User: The target is a polysaccharide deacetylase from Methylococcales.

Target sequence: MANWLDAVREVLDNAVKPVRLFFRDDDAGWSNDRLYPLLDEFARSGMPIDLAVIPEALDQMLIDGLLFRHRQVQHLIGLHQHGYNHSNHESVGRKCEFGISRTKNQQKDDIAEGQKLLREAFGKALDPIFTPPWNRCTQDTVGCLEDLDFRLLSRDVTAAGLESSTLKQMPVHIDWSRIIKTSPDPLHELEQAIASNLGNNDLTGIMLHHADMDKENLKPLAELLTLFAGHSNVHGLLLRDTLG

Starting minibinder sequence: SAIEGLSSSERRRFRARRLRVFEPAAVGFIEVLSELLEALREDPGDEKTRRKIIFFTEFHIHLSKILLTD

Modelled complex:
Amino acid sequence: MANWLDAVREVLDNAVKPVRLFFRDDDAGWSNDRLYPLLDEFARSGMPIDLAVIPEALDQMLIDGLLFRHRQVQHLIGLHQHGYNHSNHESVGRKCEFGISRTKNQQKDDIAEGQKLLREAFGKALDPIFTPPWNRCTQDTVGCLEDLDFRLLSRDVTAAGLESSTLKQMPVHIDWSRIIKTSPDPLHELEQAIASNLGNNDLTGIMLHHADMDKENLKPLAELLTLFAGHSNVHGLLLRDTLG
Amino acid sequence: SAIEGLSSSERRRFRARRLRVFEPAAVGFIEVLSELLEALREDPGDEKTRRKIIFFTEFHIHLSKILLTD
């Protein structure tokens, strides 16, 4: 048993109802050489994962690779839109592809073009879900998503509230890559963050970035996935499972 | 994999979960391969389809190795 996960195991052991969680990996289309080893760890454990795919970064090799995996085990892989080209349009402040520097119409043109590219590539495998690059967008962006028949917006829990009558909002709670990069004790901080969120949330989201995960950084994730896959109280979800 | 740190029942659940991935994956492989082979019969000179068959077969072998070994 990997001992860095003791607090997580304690929360799972003591759960009185299923512990619900989802994984979201951002930036599929970039660093695809690191995408497939991540997907292999999820396949090995039988745990589901949602991929936020950058439309402009699609190429035929990525399309074929993701469709083949989806065709084989479609209940374990979600595919959804990650912006358009992951460009920052803000000259100052927090990076954002869909921020205040561009009009609603400029945003909608990009989102619609990205949606078209992903529909052509993935067809019915594409979920009506949107993750904005840098987990930030504006109320204009929400209007674009509503106009384009998206059903779910996934940001992170630090993003300011946005209003919608039709979009579900399912944020990620844990930024794995940020903790690994910035913490003086990354595994302890991950353990505490995971245990706290699983104990306090109806649904917990864990955000990954495959581009930041080499072979060594995949080891703790593999250990966590092994614990989750073997535990009777864990219920891993795809985001589309929340659209009921 | 950290499978040695699991209890007997956790190991059994983990391995059962992998088998539930392998069986549909094998069916999916056969279905896609059949589609690609039919396309190749209709156009035997289609090098793109030949490359897809090779890529998909190699990927299925890789996935099977992951799912059938600890």

Model: Every structure and every change in binding described here is a computational prediction, not a measurement.

User: What does R18->F do in the binder's first helix?

Model: This design is predicted to bind far more weakly than the parent, the starting binder. R18 lies against target R44, but with phenylalanine the binder has no reliable placement. A rigid, nonpolar ring may be a poor neighbor for that charged residue.

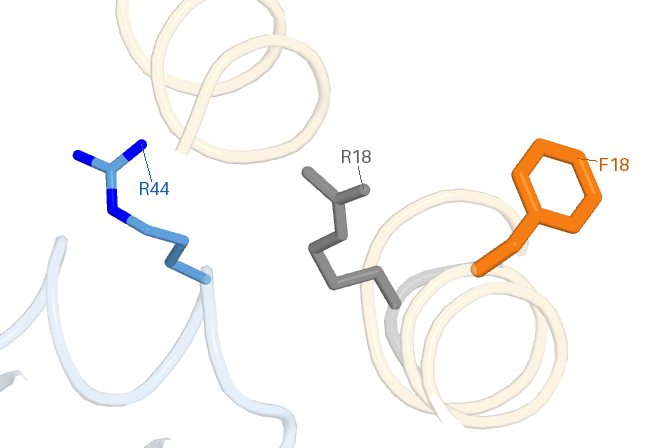
R18->F overlaid on the parent's pose near target R44, with the old side chain gray, the new one orange and target residues blue. Only one of the repeated predictions is pictured each time, with dashes for its possible hydrogen bonds; the discussion ignores those that don't recur across predictions.

User: What about R13->Y, in the same helix?

Model: Predicted binding is about the same, so the parent stays. R13 hydrogen-bonds to the backbone of target G230 and rests against G230 and S232. Tyrosine gives up the hydrogen bond but covers G230, H231 and S232. Its broad contact with this stretch may compensate.

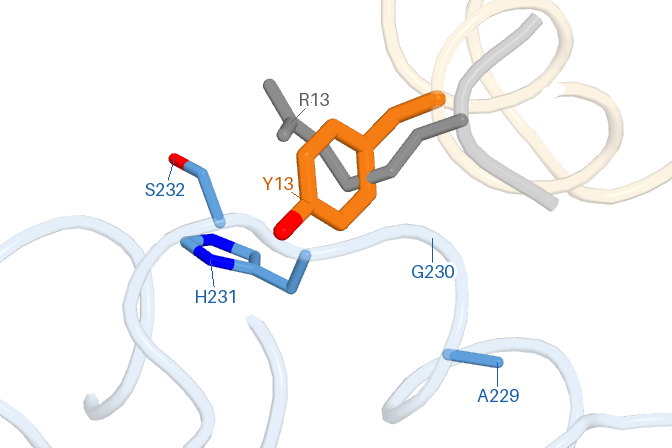
R13->Y beside target A229, G230, H231 and S232.

User: Suppose L6->F and A25->Q are made together.

Model: The pair is predicted to bind much more weakly. In the parent, L6 in the N-terminal loop touches target T226, while A25 in the first helix sits against target Q72 and makes a backbone hydrogen bond to it. The new design has no dependable pose. Both substitutions add bulk and could crowd the interface, but their effects cannot be separated.

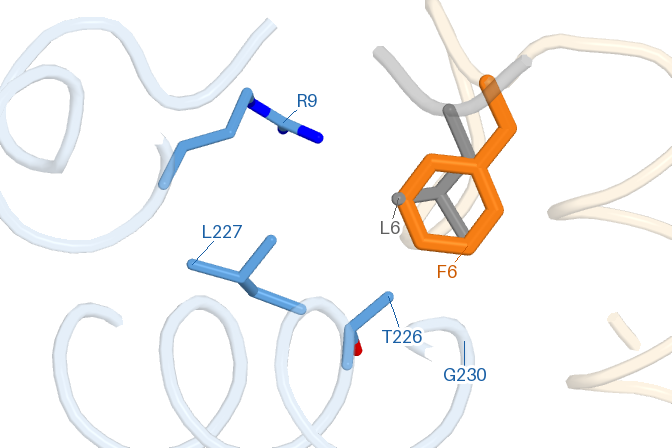
L6->F with target R9, T226, L227 and G230.

User: How does R13->N combined with L67->D fare?

Model: Much weaker binding is predicted, with no clear docking position. Asparagine may be too short to reach target G230 and S232 as R13 does. L67, in the second helix, only grazes target A43 and R44, and aspartate there adds a charge and favors helix less. Either substitution, or both, could be responsible.

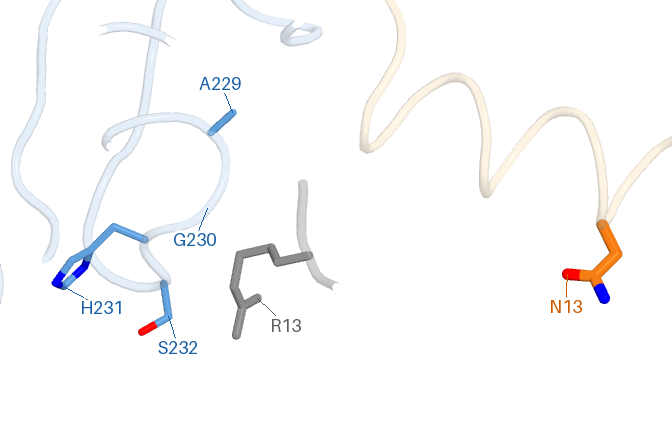
R13->N superimposed on the parent's pose, with target A229, G230, H231 and S232.

User: And R17->F, in the first helix?

Model: It is expected to bind far more weakly. R17 lies against target S45, G46 and A229 and donates a hydrogen bond to the A229 backbone. A phenyl ring cannot make that bond or bend as arginine does, which may be why the binder no longer settles into a credible pose.

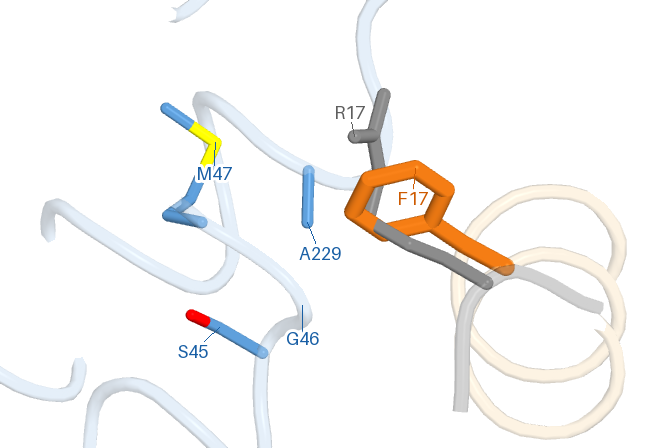
R17->F near target S45, G46, M47 and A229.

User: What happens with A25->V alone?

Model: The design is predicted to bind more weakly. Valine still touches target Q72, but the backbone hydrogen bond is gone. Binder F56 and H60 also lose their hold on Q72, and binder H62 no longer rests against target D40. A branched side chain probably takes up too much room where the binder approaches closely.

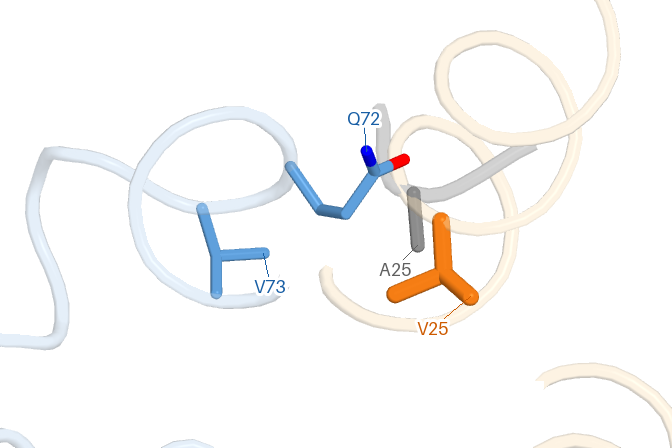
A25->V next to target Q72 and V73.

User: How about V32->E, farther along that helix?

Model: The prediction is weaker binding. V32 nestles against target F68 and R71. Glutamate forms a salt bridge with R71, but the F68 contact disappears, as does the bridge that binder E35 already makes to R71. Binder A25 and F56 lose interactions with target Q72 too. The design seems to swap one salt bridge for another while sacrificing nonpolar packing.

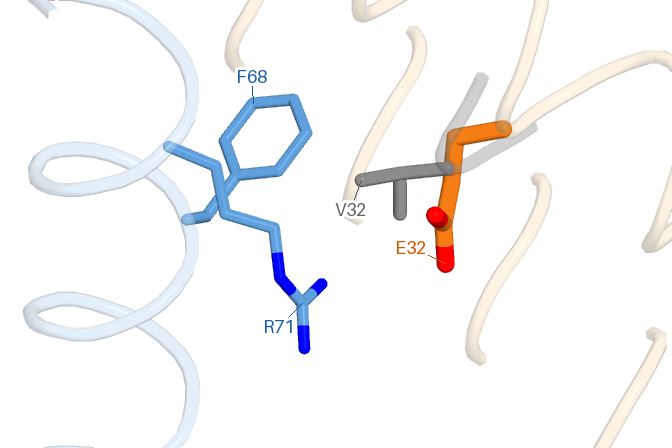
V32->E with target F68 and R71.

User: What does E4->M do in the N-terminal loop?

Model: Predicted binding is essentially unchanged, and the parent is kept. Glutamate and methionine both just brush target M1, so this position appears to contribute little.

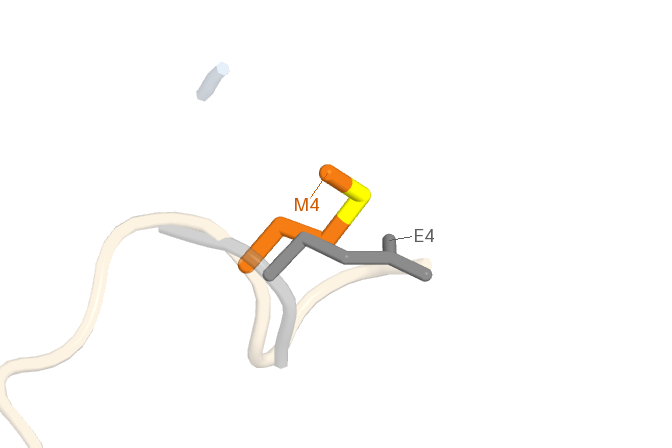
E4->M, with no target residue near enough to draw.

User: And L6->A, in the same loop?

Model: This one is predicted to bind more weakly. Leucine reaches target T226, whereas alanine makes no lasting contact. Binder R17 also shifts its hydrogen bond from the backbone of target A229 to that of S45. Leucine may help hold this end of the binder in position.

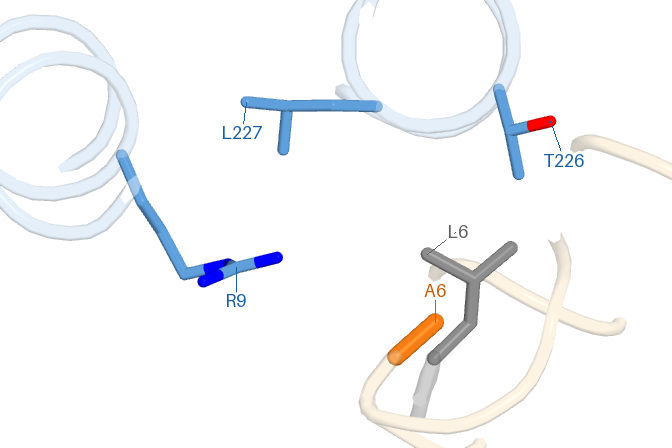
L6->A near target R9, T226 and L227.

User: What comes of F55->M, in the second helix?

Model: It is predicted to bind more tightly, and it becomes the parent. F55 has no consistent contact with the target, but methionine lies against target D64. Its flexible chain can probably follow a surface that the rigid ring misses. The gain comes even though binder A25 loses its backbone hydrogen bond to target Q72.

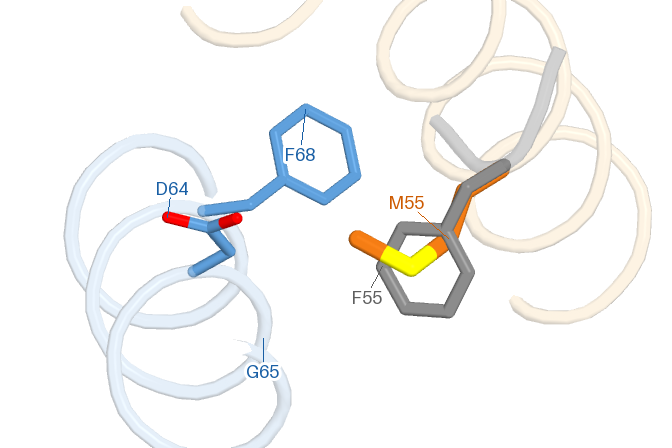
F55->M beside target D64, G65 and F68.

User: With M55 in place, what does E10->T do?

Model: The design is expected to bind more weakly. E10, in the first helix, forms a salt bridge with target R9 and touches target G230. Threonine keeps only the G230 contact. Binder L6, R13 and V32 also come away from target T226, G230 and F68, respectively. The lost bridge could matter, but so could putting a short, branched residue in a helix.

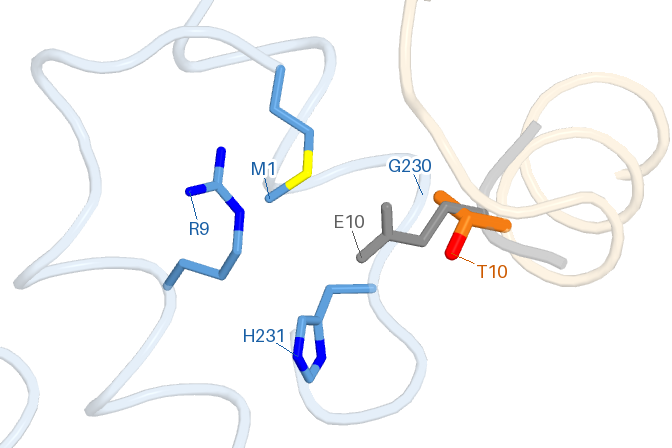
E10->T with target M1, R9, G230 and H231.

User: What about R18->Q together with F56->L?

Model: Together they are predicted to bind more tightly, and both carry forward in the new parent. R18 now only skims target R44, while glutamine hydrogen-bonds to its backbone and removes a positive charge from beside it. In the second helix, F56 touches target D64 and F68, and leucine retains just F68. Binder F29 and F59 both gain contact with target Q72. The new hydrogen bond and a closer fit are plausible causes, but neither substitution can be credited alone.

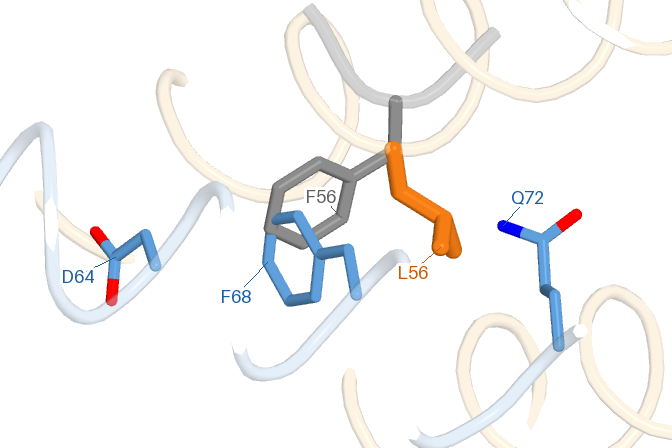
F56->L near target D64, F68 and Q72.

User: How does F22->Y, in the first helix, compare?

Model: It is predicted to bind more weakly than the parent. Neither ring has a persistent contact with the target, so the contacts do not explain this result.

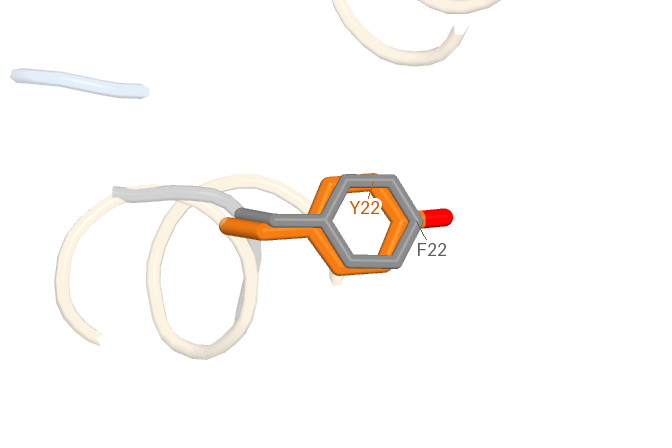
F22->Y, with no target residue in drawing range.

User: What if the charge at position 10 is reversed, with E10->K?

Model: Predicted binding stays about level, and E10 is retained. Glutamate pairs with target R9 but also sits near the like-charged target D13. Lysine loses both the attraction and that repulsion, and lies along target G230 and H231, while binder L36 picks up target F68. The salt bridge therefore looks dispensable. Given the threonine result, a long, helix-friendly side chain may matter more than the sign of its charge.

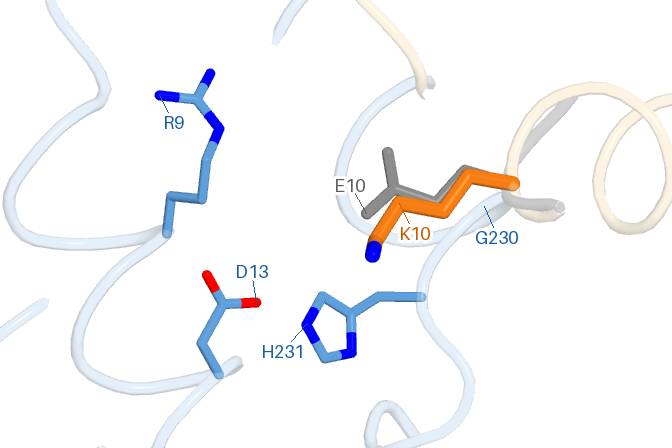
E10->K among target R9, D13, G230 and H231.

User: What is the effect of F29->L, in the first helix?

Model: The design is predicted to bind far more weakly. F29 rests against target Q72, and with leucine no trustworthy binding pose emerges. Leucine is also hydrophobic, so the ring's size or flat shape is probably what counts, either against Q72 or in supporting the binder's own helices.

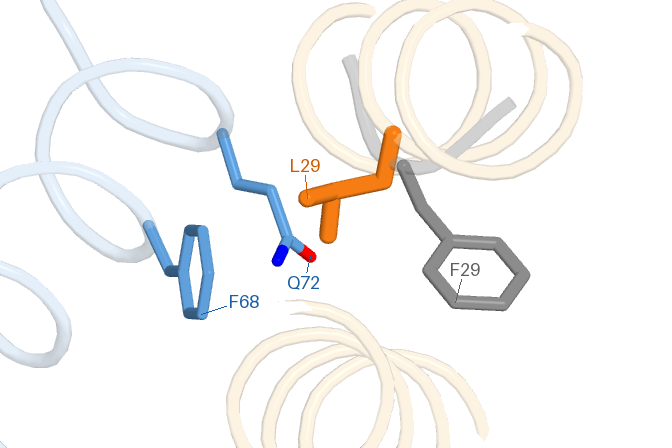
F29->L placed on the parent's pose, with target F68 and Q72.

User: And F14->I, earlier in that helix?

Model: There is little change in predicted binding, so F14 stays. Phenylalanine spans target S45, T226 and A229, while isoleucine touches A229 and G230. This patch appears to accept a bulky nonpolar side chain with or without a ring.

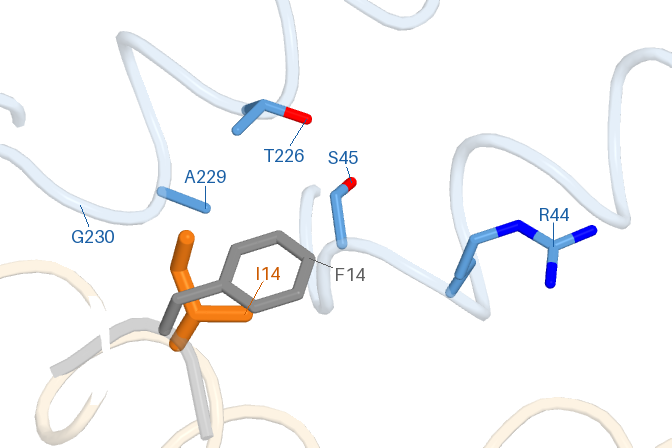
F14->I with target R44, S45, T226, A229 and G230.

User: What does F59->Y do in the second helix?

Model: Tighter binding is predicted, making this design the parent. Both rings lie against target R69 and Q72, and no new hydrogen bond appears, so the contacts leave the gain unexplained. The hydroxyl may simply suit these polar surroundings better.

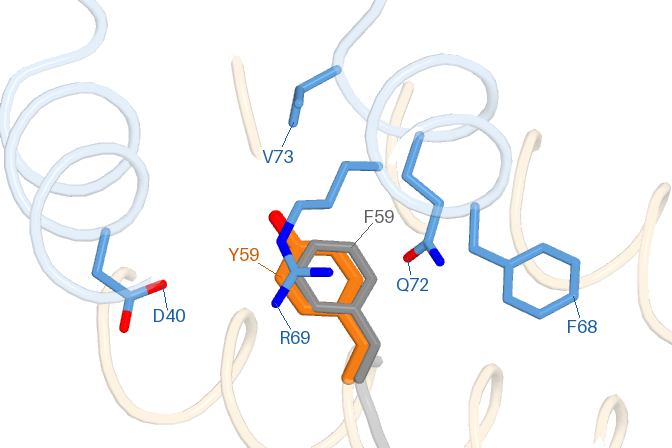
F59->Y amid target D40, F68, R69, Q72 and V73.

User: How does I66->Y, near the end of that helix, fare?

Model: It is predicted to bind more weakly. Tyrosine keeps isoleucine's contacts with target D40 and R44 and adds a hydrogen bond to target E41, but binder H62 no longer lies snugly against D40. The larger ring may disturb its neighbor by more than the added bond repays.

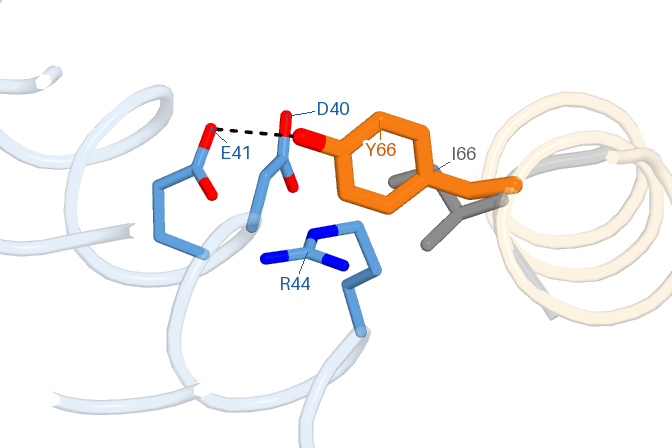
I66->Y beside target D40, E41 and R44.

User: Which design is best overall?

Model: The one carrying R18->Q, F55->M, F56->L and F59->Y. It is predicted to bind far more tightly than the starting binder, and its modelled interface is well defined.

Its sequence is: SAIEGLSSSERRRFRARQLRVFEPAAVGFIEVLSELLEALREDPGDEKTRRKIIMLTEYHIHLSKILLTD

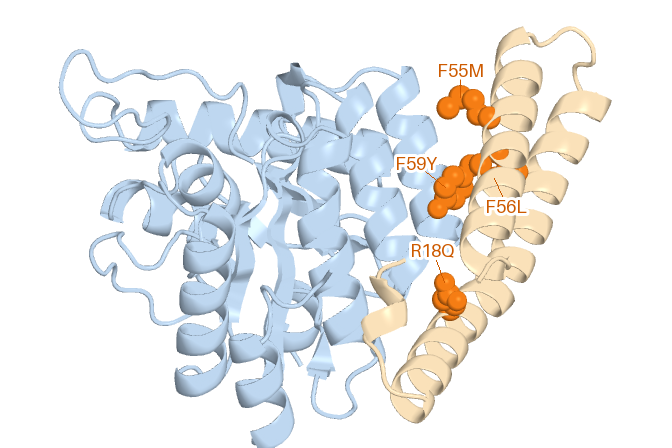
The final complex, with the target pale blue, the binder pale orange and the side chains that differ from the start as orange spheres.

User: What does this target want from a binder?

Model: The predictions favor close packing along the target helix bearing D64, F68, R69, R71 and Q72. On the binder, that means a small residue at 25, an aromatic ring at 29, a nonpolar side chain at 32, flexible methionine at 55 and tyrosine at 59. L56 meets target F68, while binder E35 pairs with target R71 and binder H60 hydrogen-bonds to target Q72.

Around target S45, G46 and T226 to S232, the predictions favor binder R17, which hydrogen-bonds to exposed backbone, supported by leucine at 6 and a bulky nonpolar residue at 14. Position 13 accepts arginine or tyrosine, and position 10 accepts a long side chain of either charge. Near target D40 and R44, binder H62 and I66 provide the fit, and Q18 bonds to the R44 backbone, though its benefit is seen only together with L56.

The predictions disfavor phenylalanine at binder positions 17 and 18, extra bulk at 25 and 66, smaller residues at 6 and 29, threonine at 10 and, for unclear reasons, tyrosine at 22. They also warn against adding a salt bridge or hydrogen bond at the cost of existing packing, as V32->E and I66->Y do.